Substitutions in an antibody Fv against beta-hydroxyacyl-ACP dehydratase

The surface of beta-hydroxyacyl-ACP dehydratase that this antibody Fv covers is a stretch of beta strands and their adjoining loops, where hydrophobic side chains lie among charged ones. Every structure here is computed, and every judgment about binding is drawn from those models, not from measurement.

Target sequence: MSEAQNFRPVTSYIPHRAPMLLVDRIIEITREKITSELTIKEDNIFFDSGLLIEPGLIEHMAQTSALHAGYWYKDEDKDAPVGFIGLIRDLKIYALPAAGSVIFTRSELTQRVLNANLSCGKVFCKDRLLAQCEMRIFEIWERKT

Starting Fv: VH: QVQLQESGPGLVAPSQSLSITCTVSGFSLTSFGDNWVRQPPGKGLEWLGMIFVEDITFYNSALKSRLSISKDNSKSQVFLKMNSLHTDDTARYYCARSNSNAMDYWGQGTTLTVSS VL: DIVLTQSPASLSASVGETVTITCRASGNIHNGLAWYQQKQGKSPQLLVYSASELADGVPSRFSGSGSGTQYSLKINSLQPEDFGSYYCQHVHRFPWTFGGGTKLEIK

Binder residues carry HC for the heavy chain or LC for the light chain, and unprefixed residues belong to the target. Numbering is sequential along each chain and follows no antibody scheme. Each step is compared with the parent, the best design so far.

At the start, HC F52, HC I56 and HC F58 in CDR-H2 cover the target's aromatic pair, F104 and F124. HC S100 in CDR-H3 hydrogen-bonds to D127 in a target loop, while salt bridges join HC E54 to K122 and LC R93 to E37.

1. If HC F52S and HC N99A are tested together, the variant is predicted to come out far behind the parent. The HC F52 ring rests against F104, F124 and D127, whereas HC N99 in CDR-H3 only grazes D127. The variant cannot be placed reliably on the target. Serine may leave too much of the aromatic patch uncovered, although the two substitutions are not tested apart.

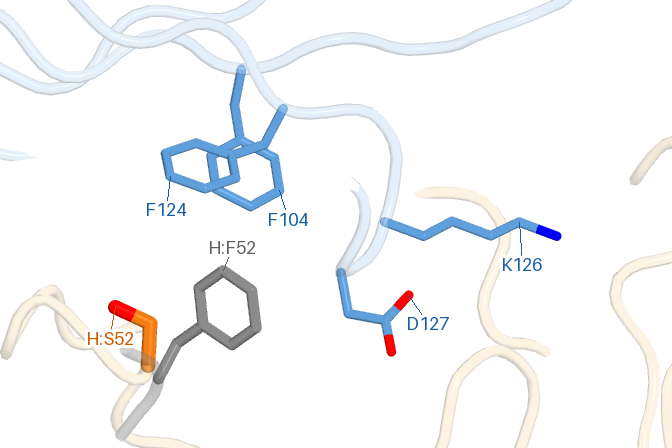
HC F52S is overlaid on the parent's pose near F104, F124 and D127, with the old side chain gray, the new one orange and target residues blue. These views use one predicted model apiece and draw its polar contacts as dashes; the description keeps to bonds found in a majority of the models.

2. The modelled interface after HC F52V, HC T57D and HC S100A is plausibly far less stable, and no dependable pose emerges. Valine shrinks the side chain covering the aromatic pair, and alanine removes a hydroxyl beside D127. HC T57 only brushes I27 and E28, but aspartate there could be repelled by E28. Any of these may contribute.

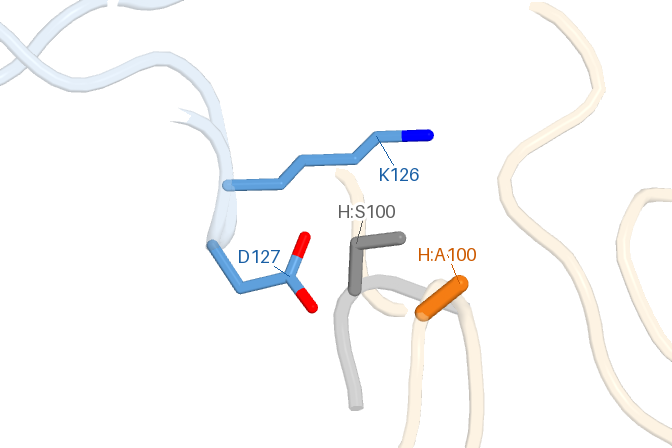
HC S100A is overlaid on the parent's pose beside K126 and D127.

3. The binder is changed by HC F52W, HC I56E and HC T57Y. What follows for predicted binding is severe impairment, with the pose left uncertain. HC I56 lies against F104, R106 and F124, so glutamate would bring charge to a largely nonpolar patch. The two enlarged side chains might also crowd CDR-H2.

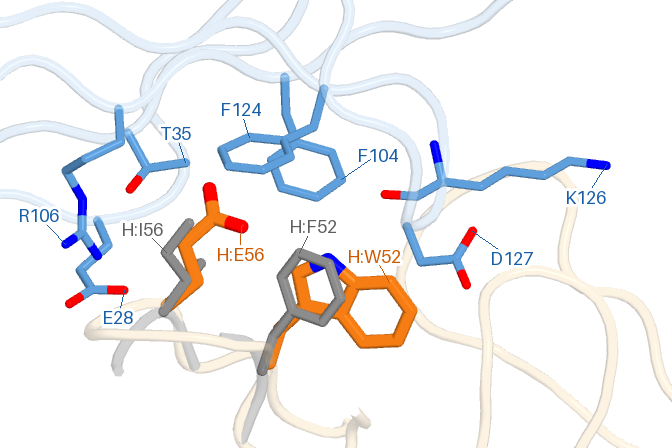
HC F52W and HC I56E are overlaid on the parent's pose near F104, R106 and F124.

4. With HC I56V and HC N101K, the design is expected to fall far behind the parent. Valine trims one carbon from a side chain touching F104, R106 and F124. In CDR-H3, HC N101 just reaches K126, where a lysine could meet charge repulsion. Without a reliable model of the new complex, the cause stays open.

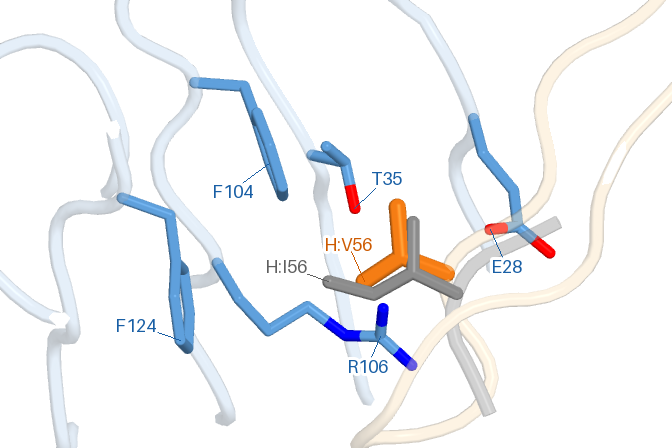
HC I56V is shown with F104, R106 and F124.

5. After HC E54I, HC I56V and LC R93I, the computed interface is plausibly much less stable, with no settled pose. In the parent, HC E54 pairs with K122 and makes a backbone hydrogen bond to R106, while LC R93 in CDR-L3 pairs with E37 and touches V102. Isoleucines can form neither salt bridge, a possible cost alongside the trimming of HC I56.

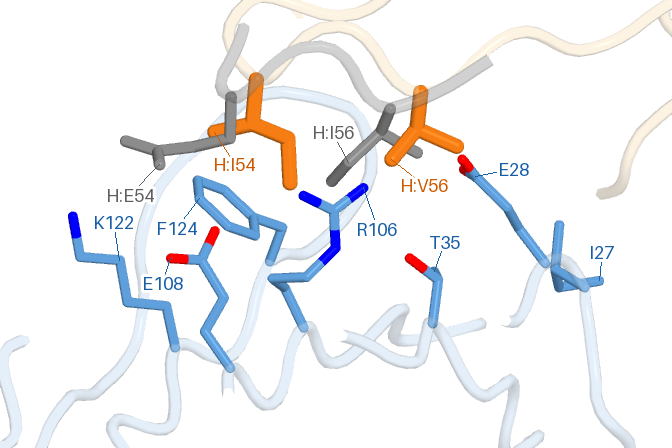
HC E54I and HC I56V appear with R106, E108, K122 and F124.

6. The binder receives HC F58R alone, and predicted binding is heavily impaired. The phenylalanine sits against I27 and F104, and the arginine variant finds no convincing placement. Because this substitution is isolated, the loss belongs to it. A flexible, charged side chain is probably a poor replacement for a ring on these hydrophobic residues.

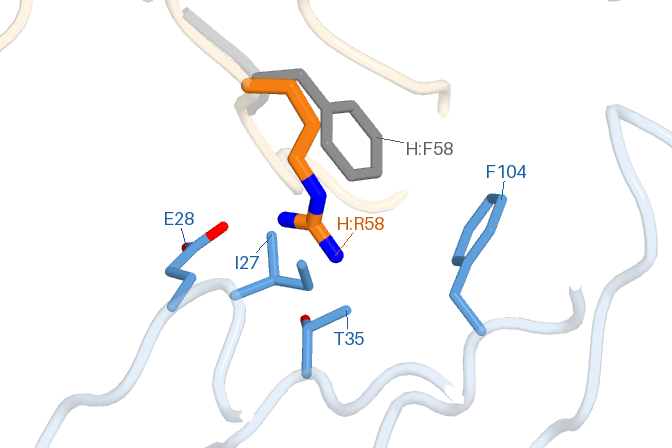
HC F58R is overlaid on the parent's pose near I27, T35 and F104.

7. If HC F52L and HC S100N are tested, the variant is predicted to come out ahead of the parent. Leucine gives up F104 but keeps F124 and D127. Asparagine exchanges the serine's contacts with K126 and D127 for a hydrogen bond to R128, while HC N101 now meets K126 and hydrogen-bonds to D127. This rearranged hold on the loop may outweigh two further losses, the contact of HC F58 with I27 and the backbone hydrogen bond from LC F94 to R25. Both substitutions are carried forward.

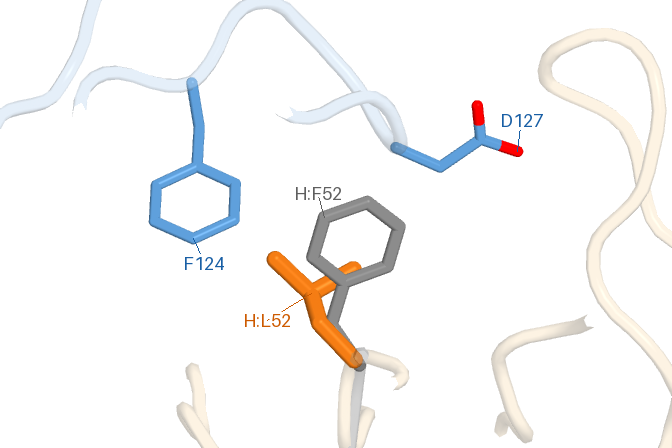
HC F52L is shown near F124 and D127, with the earlier binder overlaid on the new pose.

8. The predicted interface after HC S98H and LC H30Y is plausibly far less stable, and its geometry is uncertain. In the parent, HC S98 in CDR-H3 fits against D127 and hydrogen-bonds to it, and LC H30 in CDR-L1 touches G100. Both replacements are bulkier, so either could disturb a close fit to a target loop.

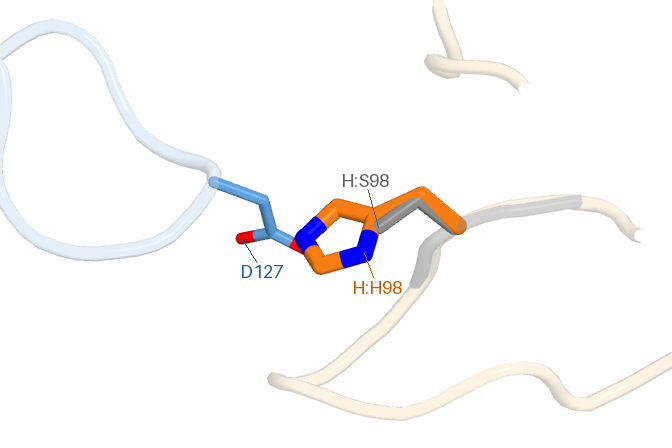
HC S98H is overlaid on the parent's pose beside D127.

9. The binder is changed by HC V53P and LC H30N, and what follows is enhanced predicted binding. Neither HC V53 in this parent nor the proline replacing it touches the target consistently, and LC N30 meets G100 as the histidine does. The contacts therefore do not explain the gain. Both substitutions join the parent.

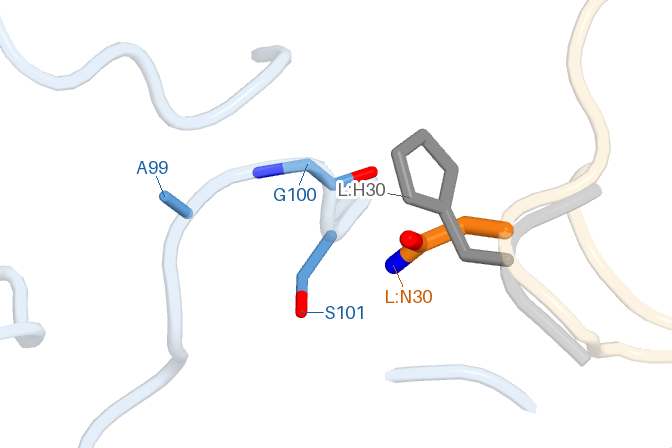
LC H30N appears with A99, G100 and S101.

10. Tested alone, LC G32L is expected to finish far behind the parent. This CDR-L1 glycine scarcely reaches K126, and the leucine variant yields no trustworthy pose. There may be no room for a large side chain, or the binder's loop may need glycine's backbone freedom.

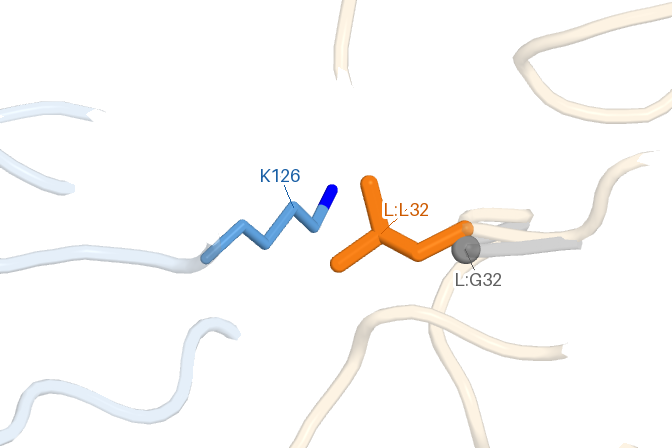
LC G32L is overlaid on the parent's pose beside K126.

11. Following HC E54Q, HC I56F and HC N101F, the modelled interface is plausibly much less stable. In this parent, HC E54 lies against K122 and F124, and HC I56 against R106 and F124. HC N101 touches K126 and makes a backbone hydrogen bond to D127. Two added rings could crowd these sites, and glutamine removes a charge near K122, but no clear pose distinguishes these possibilities.

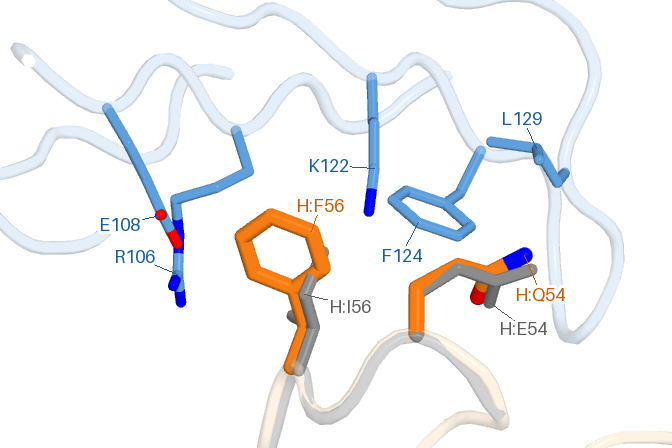
HC I56F and HC E54Q are overlaid on the parent's pose near R106, K122 and F124.

12. The binder takes on HC N100D, LC H92Y and LC F94H, with about no net effect on predicted binding. Where HC N100 now only grazes D127, aspartate touches K126 and forms a salt bridge with R128. In CDR-L3, LC Y92 keeps V102 and hydrogen-bonds to the G100 backbone, while LC H94 keeps F104 and adds a backbone hydrogen bond to R25. HC I56 regains F104 and HC F58 regains I27. However, HC L52 loses F124, and HC N101 loses K126 and its backbone bond to D127. Gains and losses appear to cancel, and the parent stays.

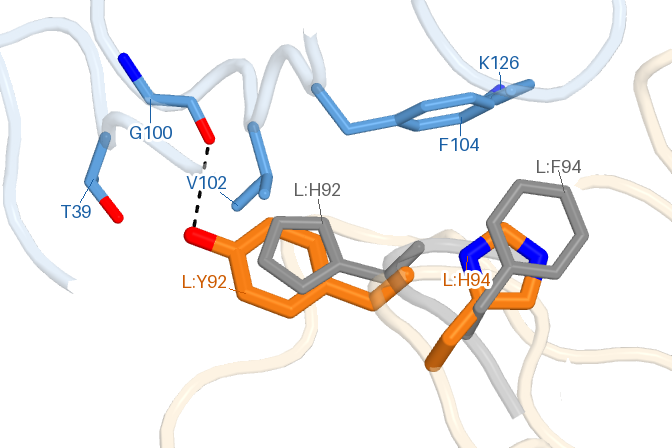
LC F94H and LC H92Y are shown with G100, V102 and F104.

13. If HC I56V, LC F94H and LC W96R are tested, the design is predicted to move ahead of the parent. Valine retains R106 and F124, and histidine retains F104. LC W96 in CDR-L3 rests against K126 and D127, whereas arginine forms a salt bridge with D127. Framework residue HC K64 gains a hydrogen bond to the I27 backbone, although HC S98 loses its bond to D127 and LC N30 leaves G100. The new charge pair is a reasonable explanation, but it is not isolated. All three are kept, so the valine seen in steps 4 and 5 is acceptable in this setting.

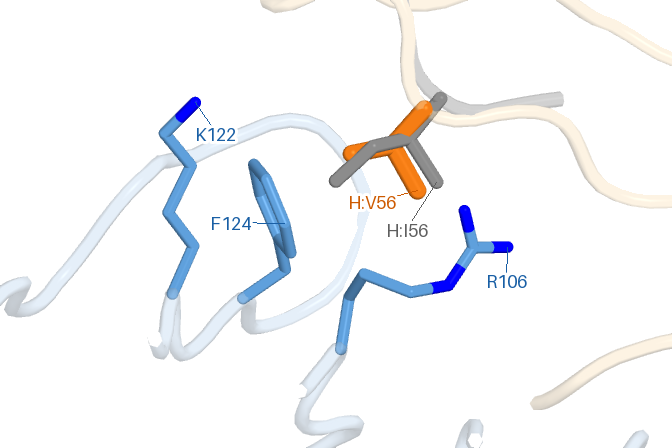
HC I56V appears with R106, K122 and F124.

14. The computed interface after LC V91I is plausibly more stable. This CDR-L3 valine hardly reaches K126, while isoleucine, one carbon larger, settles against it, probably using the lysine's nonpolar stem. CDR-H3 also adjusts: HC S98 recovers its hydrogen bond to D127, HC N100 bonds to the backbones of D127 and R128, and HC N101 releases K126 and D127. The substitution is carried forward.

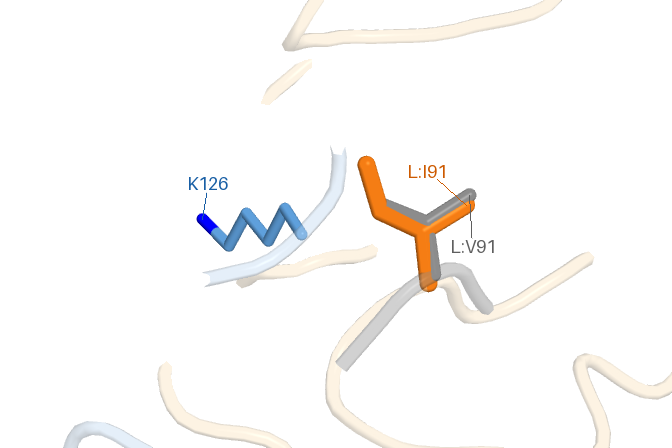
LC V91I is shown beside K126.

15. The binder is changed by HC L52K and LC R96E. What follows for predicted binding is severe impairment, with no credible pose. Lysine puts a charge where leucine meets F124 and D127, and glutamate replaces the salt-bridge partner of D127 with a like charge. Either could undermine the interface.

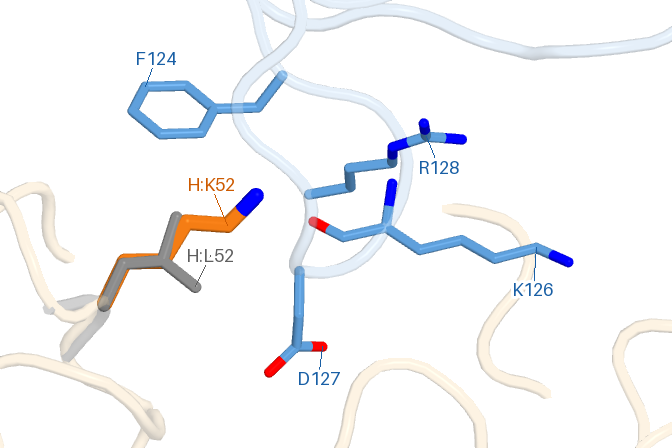
HC L52K is overlaid on the parent's pose near F124, K126, D127 and R128.

16. With HC L52I, the variant is expected to come out behind the parent. Isoleucine still touches F124 and D127, while HC N100 gains contact with K126 and HC F58 loses T35. These small shifts do not clearly explain the decline, though branching nearer the backbone may fit less well. Leucine stays.

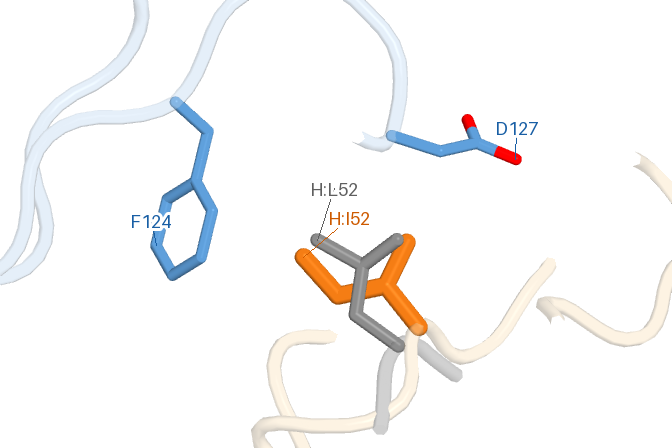
HC L52I appears with F124 and D127.

The best design overall comes from step 14 and carries HC F52L, HC V53P, HC I56V, HC S100N, LC H30N, LC V91I, LC F94H and LC W96R. Its interface is modelled with confidence, and its predicted binding is far better than that of the starting Fv.

Final Fv: VH: QVQLQESGPGLVAPSQSLSITCTVSGFSLTSFGDNWVRQPPGKGLEWLGMILPEDVTFYNSALKSRLSISKDNSKSQVFLKMNSLHTDDTARYYCARSNNNAMDYWGQGTTLTVSS VL: DIVLTQSPASLSASVGETVTITCRASGNINNGLAWYQQKQGKSPQLLVYSASELADGVPSRFSGSGSGTQYSLKINSLQPEDFGSYYCQHIHRHPRTFGGGTKLEIK

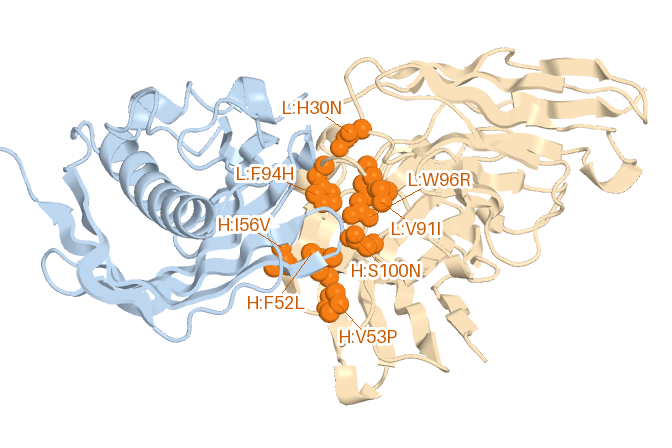
The whole final complex shows the target in pale blue and the binder in pale orange, with side chains that differ from the start as orange spheres.

On the target's strands, the predictions favor hydrophobic cover for F104 and F124, supplied by leucine at HC 52, a compact aliphatic residue at HC 56 and phenylalanine at HC 58. LC H94 and LC H92 extend the contact across F104 and V102. Around this patch, the best design keeps HC E54 against K122, pairs LC R93 with E37 and bonds HC K64 to the I27 backbone.

Along K126, D127 and R128, the predictions favor small hydrogen-bonding side chains at HC 98 and HC 100, arginine at LC 96 opposite D127, and isoleucine at LC 91 against K126. Single substitutions argue against arginine at HC 58, leucine in place of LC G32 and isoleucine at HC 52. Combined substitutions suggest, less firmly, avoiding tiny, oversized or charged residues at HC 52, extra bulk at HC 98 or HC 101, and an acidic residue at LC 96.